The target is UMP-CMP kinase from flowering plants (Mesangiospermae).

Target sequence: MDLHKEGDTGSAKQKKVKIVFVIGGPGSGKGTQCKRIAQQFGYTHLSVGEILRQETSSGSETGHMVQKIMKEGKLVPSDVTVRLLQQAMQGIDNDKFLIDGFPRDEENVKAFEDLTKMEPEFVLYLDCPQDEMEKRLLSRNEGREDDNIETIRKRLKVFVESTLPTIEYYESKGKIRKVDAGKSIDEVFESIKVIFSPGKDNKMPPSKHKCKCLIL

Starting minibinder sequence: QDNIEEIVERIFHFMDYLNDDDEEDEELYNLLIELISLLEKGASEEKLEKAMRKIAKKLKKSKDIEVLFLAYIANFEEFASNFEYFIKQQ

Predicted structure:
Amino acid sequence: MDLHKEGDTGSAKQKKVKIVFVIGGPGSGKGTQCKRIAQQFGYTHLSVGEILRQETSSGSETGHMVQKIMKEGKLVPSDVTVRLLQQAMQGIDNDKFLIDGFPRDEENVKAFEDLTKMEPEFVLYLDCPQDEMEKRLLSRNEGREDDNIETIRKRLKVFVESTLPTIEYYESKGKIRKVDAGKSIDEVFESIKVIFSPGKDNKMPPSKHKCKCLIL
Amino acid sequence: QDNIEEIVERIFHFMDYLNDDDEEDEELYNLLIELISLLEKGASEEKLEKAMRKIAKKLKKSKDIEVLFLAYIANFEEFASNFEYFIKQQ
């Protein structure tokens, strides 16, 4: 029924959005914290894992293509993941997005910046000590703790090796906001609230090139 | 014939898309850790089959997870065929 373009909204298609990436390993509590952040600060939470799972099973042309690529023994291309993220953000009437499960490596970072021409406002890094992640993962795996510890350690090593270059990249740009995720869920969220509080950015010196603590 | 090290790596990539804080994903996560441990130890076919059947039961409850998992292991024909068989039997 709309015979005209969507009115005088040329500037609206250039709507500025705020993007926060959340990085945390297995056992870091990332999912729980993302849910709390979204609820308290009005972010739309986008889980790349859920987006990909839904797309691959949807019967869409993209879902079929992704399944075919993976059946050939290949990983999901970064440009496909970035396009799915863009589509999700464009389809949602909010200008604040909390993204978890992305980026996972340097290829993801490059594709995101090249295709979207955007950078995150900051990257929330849930830094959980490895021994604590091991304890949390072992406690879920009743009855086989000593047999599974080597597998859990391999899993954590894979996460660290794929993620570390991404953390270093954003740290060099002053974008990392690190939180000690070895504490209780509630204690971790108290630290997160300080980072997401509206007045913090206005009162901090804006220099991202300084190695300054963000906590007040 | 299927390379266990490559299968394990592929399963680890799949696990990146699970939310281990979520109750349903957490159970699948734990079952996959057990399967990987059994594969790497060269466990008996009986133990491997038992572990795979538990995973298949969980996969059948969620179509989107089932589709993604099977796509991730599809390159390993025998391994994937075993899961497809066990899922059908659930």

All structures and binding outcomes here come from computation, not experiment.

## Design 1

Q: Does mutating the binder with H13Y/D20E/D25E help or hurt predicted binding?

A: Neither. Binder Tyr13 rests against target Leu75 as histidine did, and both lengthened acids keep their salt bridges, Glu20 to target Arg140 and Glu25 to target Arg53. Glu20 also reaches target Pro26 and Gly27 but gives up a backbone hydrogen bond to Arg140. The starting sequence remains the working design.

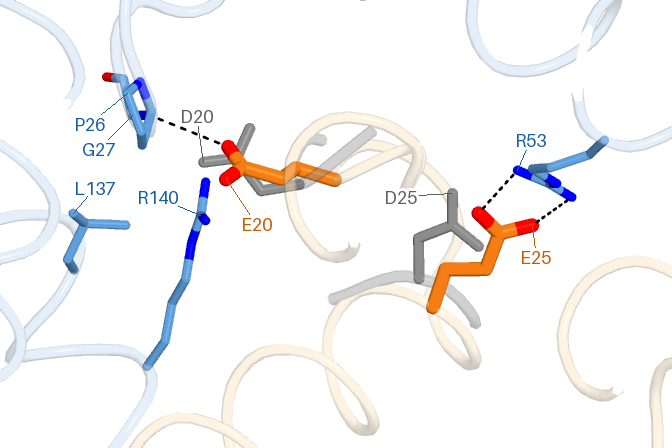
D20E and D25E near target Pro26, Arg53 and Arg140, with old side chains gray, new ones orange and target residues blue. These views use one predicted model apiece and draw its polar contacts as dashes; a bond that most other predictions lack is treated as absent in the text.

## Design 2

Q: Does R10A/Y17Q/D20E bring stronger predicted binding than the working design's?

A: No, it about matches. Binder Ala10 loses arginine's hydrogen bond to target Gly73, and Gln17 loses tyrosine's packing against target Leu52 and Arg104. Either these contacts are dispensable here, or Glu20 compensates by again reaching target Pro26 and Gly27.

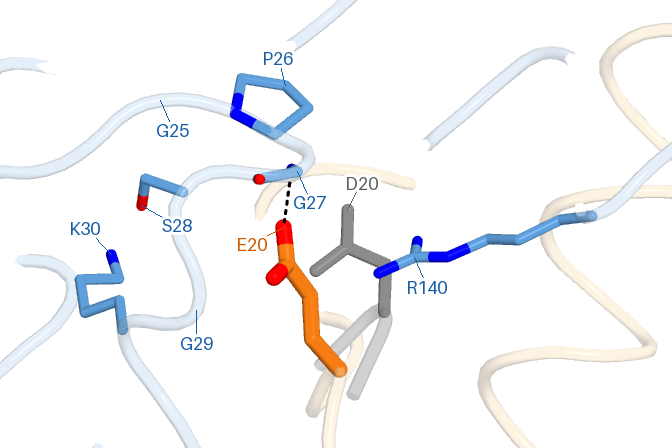
D20E beside target Pro26, Gly27 and Arg140.

## Design 3

Q: Is M15D/D20E/N75H predicted to bind more tightly than the working design?

A: Yes, more tightly. Binder Met15 only grazed target Arg155, whereas Asp15 forms a salt bridge with it, replacing the one from binder Asp16. Glu20 hydrogen-bonds to the backbone of target Lys30 and Gly31, a natural partner for a carboxylate, and His75 extends packing from target Gly73 to Glu72. No mutation can be credited alone, and all three enter the working design.

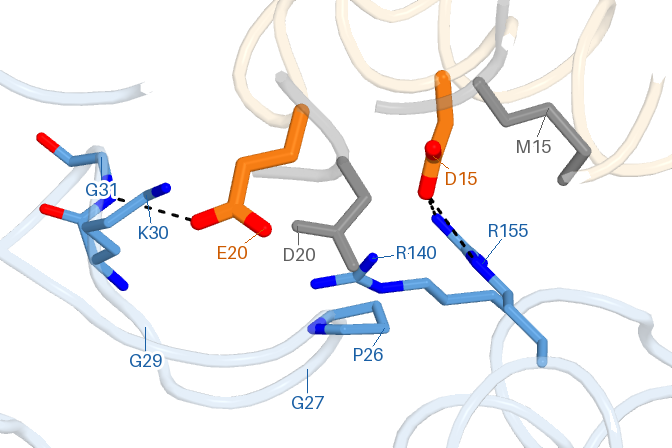
D20E and M15D with target Lys30, Gly31 and Arg155.

## Design 4

Q: Does H13Y/E34T/L68F retain, exceed or fall short of the working design's predicted binding?

A: It retains it. The larger rings add packing, binder Tyr13 against target Val158 and Phe68 against target Leu52. Thr34 trades a salt bridge with target Arg144 for a hydrogen bond to target Asn148, and binder Tyr17 and Ala71 leave target Met70. Gains and losses may cancel, and the working design stays.

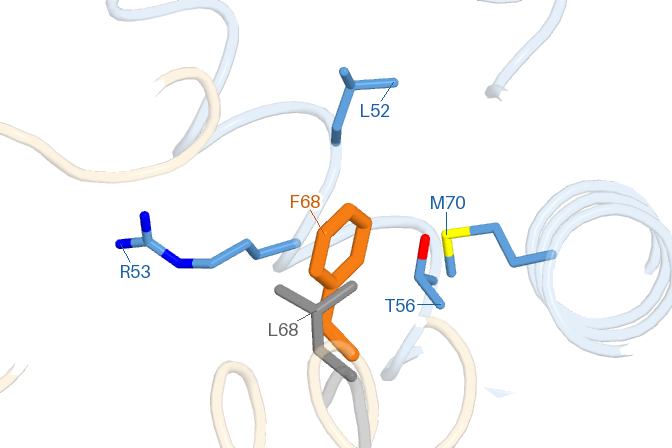
L68F among target Leu52, Arg53, Thr56 and Met70.

## Design 5

Q: Does D21F/E34Q/L68K help or hurt modelled binding?

A: It hurts badly, and the binder cannot be placed reliably. Binder Asp21 lay against target Gly31, Glu34 paired with target Arg144, and Leu68 nestled among target Arg53, Thr56 and Met70. Removing two acids and putting lysine beside an arginine plausibly suits this basic surface poorly.

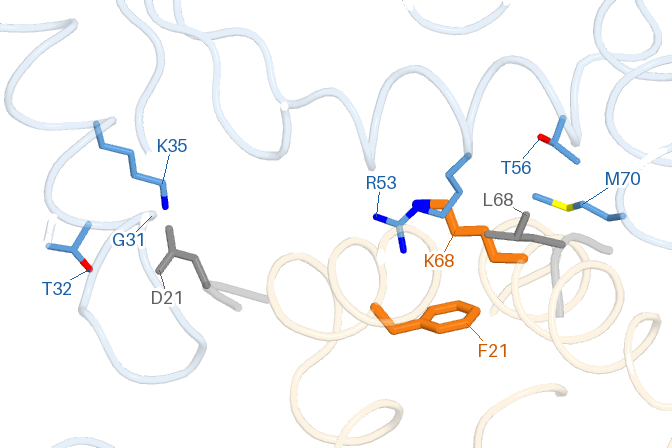
L68K and D21F overlaid on the working design's pose, near target Gly31, Arg53 and Met70.

## Design 6

Q: Does L18E/N19T/E40H strengthen predicted binding?

A: No, it weakens sharply, leaving the new contacts uncertain. Previously, binder Leu18 brushed target Arg53, Asn19 hydrogen-bonded to target Glu50, and Glu40 paired with target Lys154. Histidine cannot supply that negative charge, though the two loop mutations could equally be responsible.

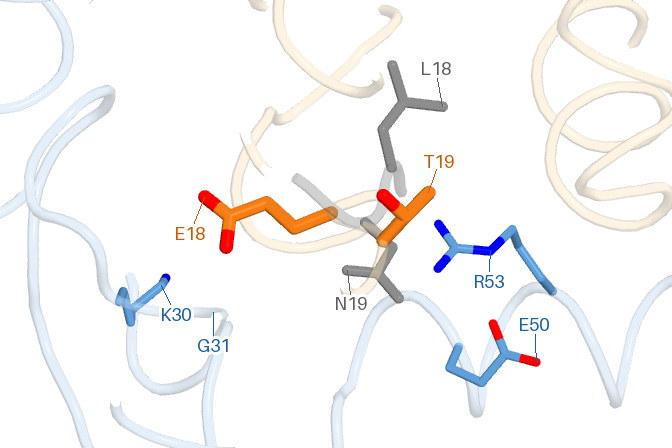
L18E and N19T near target Glu50 and Arg53.

## Design 7

Q: Is D15E/I65V/L68K expected to bind more tightly than the working design?

A: No, far less tightly, and no dependable complex emerges. Two mutations are conservative: binder position 15, which paired with target Arg155, stays acidic, and position 65, which touched target Arg53, stays hydrophobic. Suspicion falls on Lys68, shared with design 5, although neither design isolates it.

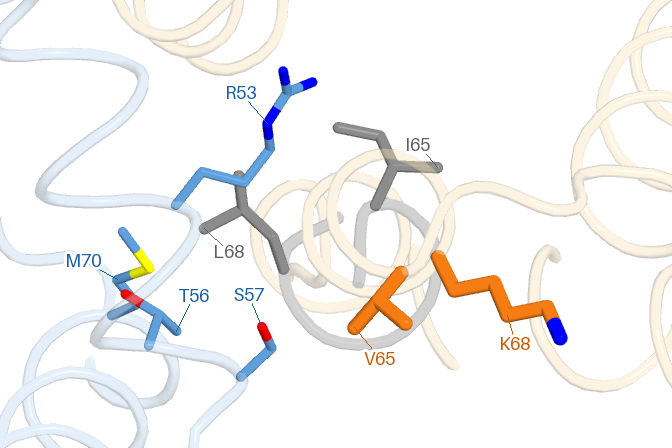
L68K and I65V overlaid on the working design's pose, near target Arg53, Thr56 and Met70.

## Design 8

Q: Does I36V/K60V/H75F match, exceed or fall short of the working design's computed binding?

A: It falls far short, with no trustworthy placement. Binder Ile36 leaned on target Thr151 and His75 on target Glu72 and Gly73, while Lys60 had no lasting target partner. Valine shortens the reach at 36 and phenylalanine removes the ring's polarity at 75; either might matter.

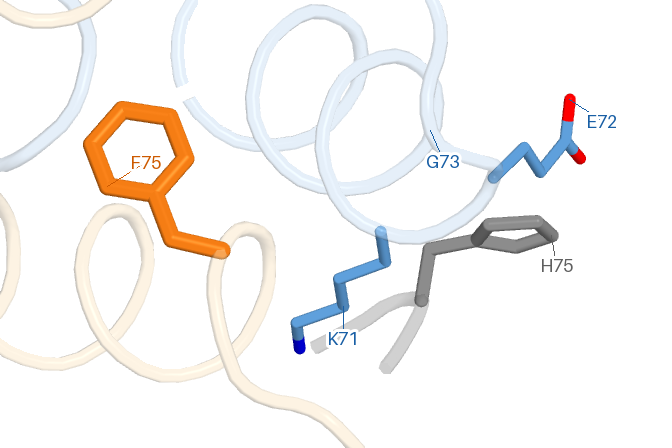
H75F overlaid on the working design's pose, beside target Lys71, Glu72 and Gly73.

## Design 9

Q: Does Y17A/D21H/S37K help or hurt predicted binding?

A: It hurts greatly, and the binder's position becomes uncertain. Alanine removes the ring that binder Tyr17 laid against target Leu52 and Met70. Bulkier residues replace Asp21, next to target Gly31, and Ser37, which hydrogen-bonded to the backbone of target Asp147. Lost packing and crowding are both possible causes.

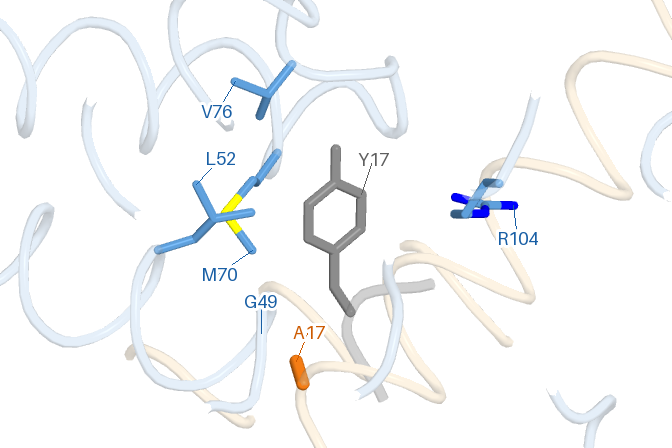
Y17A near target Leu52, Met70 and Arg104.

## Design 10

Q: Does Y29D/H75F/F76L bring stronger modelled binding?

A: No, it becomes much weaker, with no credible bound arrangement. Binder Tyr29 packed against target Arg155 and His75 against target Glu72 and Gly73; Phe76 made no stable target contact. Phe75 recurs from design 8, suggesting that a nonpolar ring is unwelcome there, but losing Tyr29 may also count.

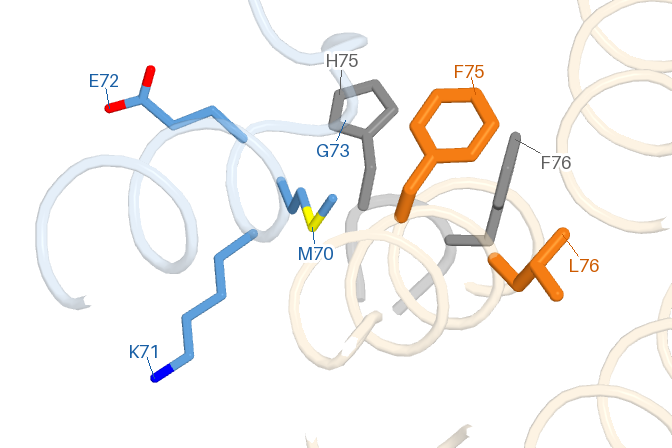
H75F and F76L near target Lys71, Glu72 and Gly73.

## Design 11

Q: Is I33L/D64K/V67S predicted to bind more tightly than the working design?

A: No, less tightly. Binder Leu33 keeps target Thr151 while exchanging target Asn148 for Arg155. Lys64 loses aspartate's contact with target Arg53, perhaps through charge repulsion, and Ser67 loses valine's packing against target Ser57. Binder Ala71 also leaves target Gln67 and Met70, suggesting that this binder helix loosens.

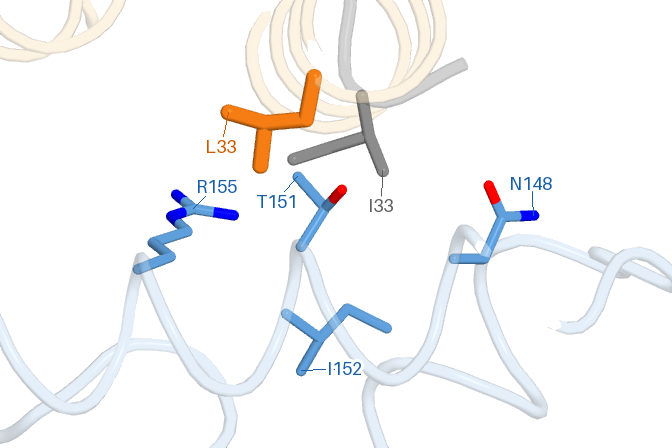
I33L among target Asn148, Thr151, Ile152 and Arg155.

## Design 12

Q: Does R10F/D15M/E78D retain, exceed or fall short of the working design's predicted binding?

A: It falls short. Binder Phe10 lies along target Gly73 to Leu75 but cannot donate arginine's hydrogen bonds to the backbone. Met15 hands the salt bridge with target Arg155 back to binder Asp16, and position 78 stays off the interface. The lost hydrogen bonds may matter, although design 2 tolerates losing Arg10 in another setting.

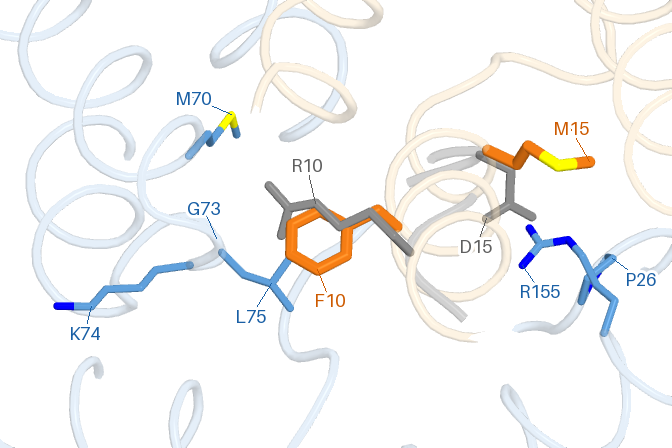
R10F and D15M with target Gly73, Lys74, Leu75 and Arg155.

## Design 13

Q: Does D16N/Y17Q/N30D help or hurt computed binding?

A: It hurts severely, and the new contacts cannot be read reliably. Binder Asp16 formed a salt bridge with target Arg104, Tyr17 touched target Leu52 and Met70, and Asn30 hydrogen-bonded to the backbone of target Arg140. Since design 2 tolerates Gln17, the lost charge at 16 or lost donor at 30 seems likelier to blame.

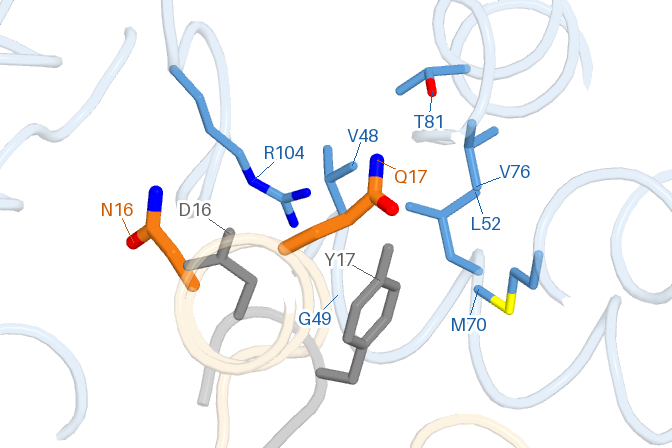
Y17Q and D16N overlaid on the working design's pose, near target Leu52, Met70 and Arg104.

## Design 14

Q: Does D16Q/K41D/H75W strengthen predicted binding?

A: No, it weakens greatly. Binder Gln16 still touches target Arg104 but loses the salt bridge and backbone hydrogen bond. Asp41 sets a like charge against target Asp147, which lysine only skimmed, and Trp75 keeps target Gly73 but not Glu72. Together with design 13, this suggests that the charge on binder Asp16 matters.

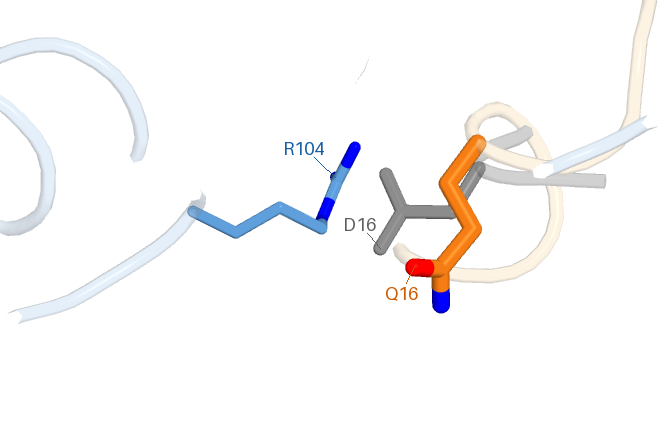
D16Q beside target Arg104.

## Design 15

Q: Is N19D/Y29W/H75N expected to bind more tightly than the working design?

A: No, less tightly. Binder Asp19 loses asparagine's hydrogen bond to target Glu50. Yet Trp29 still meets target Arg155, Asn75 still meets target Glu72 and Gly73, and binder Asp64 gains a salt bridge to target Arg53. The contacts do not clearly explain the decline.

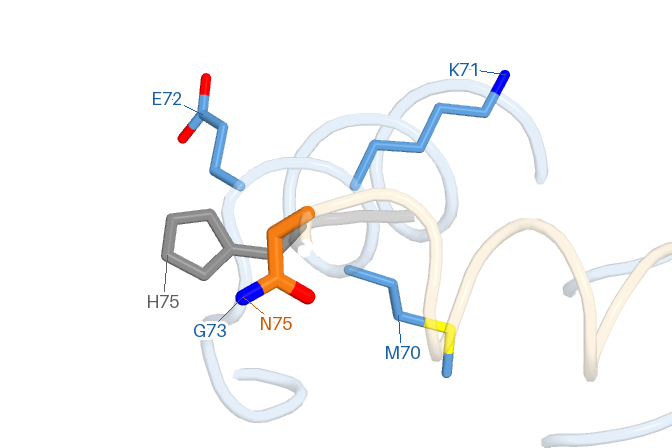
H75N beside target Lys71, Glu72 and Gly73.

## Design 16

Q: Does D15M/N19D/L68F retain, exceed or fall short of the working design's modelled binding?

A: It exceeds it. Binder Asp19 switches from target Glu50 to a salt bridge with target Lys35, and Phe68 reaches target Leu52 in place of Met70. The backbone of Met15 hydrogen-bonds to target Arg155, while binder Asp16 resumes that salt bridge. Each mutation appears earlier in a design that brings no gain, so the benefit seems to depend on context. All three enter the working design.

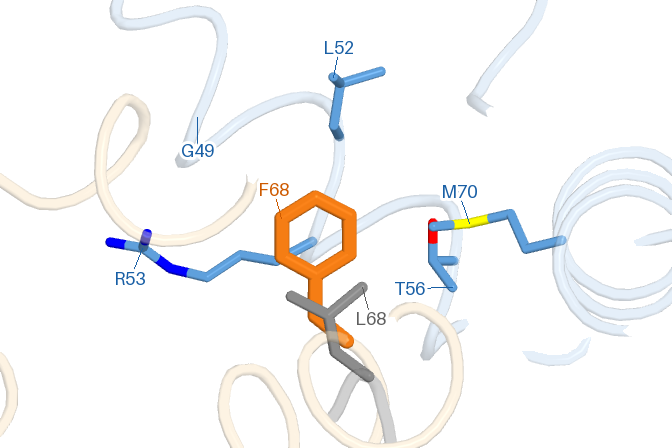
L68F among target Leu52, Arg53, Thr56 and Met70.

## Design 17

Q: Does F12H/I36M/F68Q help or hurt predicted binding?

A: It hurts. Binder His12 hydrogen-bonds to target Arg155 but gives up phenylalanine's packing across target Thr151, Lys154 and Val158. Gln68 gains target Met70 but loses Leu52 and Thr56, while Met36 keeps target Thr151. The smaller polar side chains apparently cannot replace broad aromatic contact.

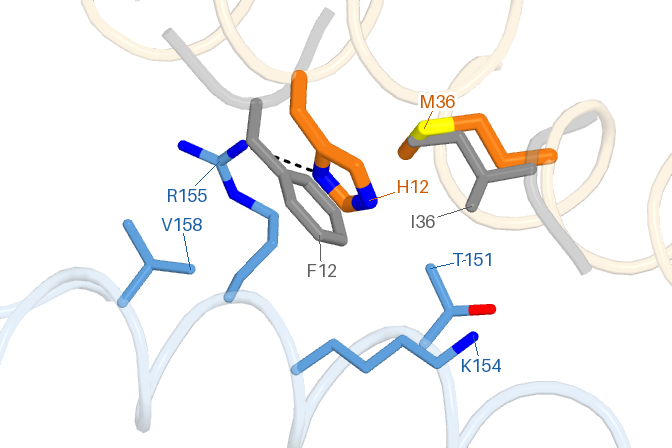
F12H and I36M with target Thr151, Lys154, Arg155 and Val158.

## What the predictions favor

Design 16 is the best overall and is predicted to bind far better than the start. With Met15 restored, its net mutations are N19D/D20E/L68F/N75H.

Final sequence: QDNIEEIVERIFHFMDYLDEDDEEDEELYNLLIELISLLEKGASEEKLEKAMRKIAKKLKKSKDIEVFFLAYIAHFEEFASNFEYFIKQQ

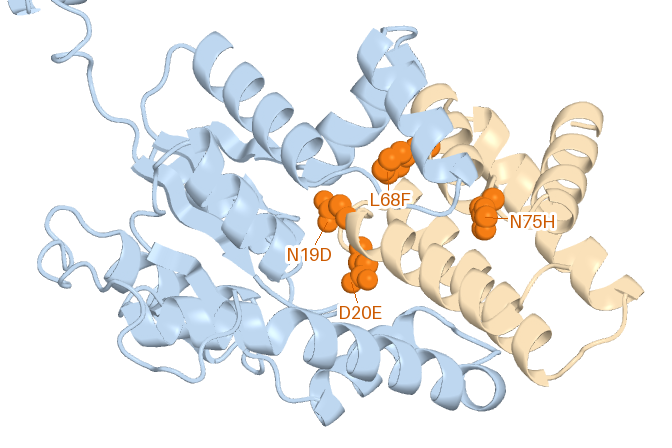
The final complex, with the target pale blue, the binder pale orange and side chains that differ from the start as orange spheres.

The predictions favor acids facing this target's basic residues. Binder Asp16 pairs with target Arg104 and Arg155, Asp19 with target Lys35, Asp21 and Glu26 with target Arg140, and Glu40 with target Lys154. Binder Glu20 and Asp21 also hydrogen-bond to the target backbone between Gly27 and Thr32.

Around these charges, the models favor aromatic packing: binder Phe12 on the target helix from Thr151 to Val158, and binder Tyr17 and Phe68 around target Leu52. Exposed target backbone suits polar partners, such as binder Asn30 at target Arg140 and binder Arg10 and His75 at target Gly73.

The predictions argue against lysine at binder positions 64 or 68 near target Arg53, an acid at 41 facing target Asp147, a neutral amide at 16, and phenylalanine or tryptophan at 75. Because every design changes several residues together, each of these preferences remains an inference.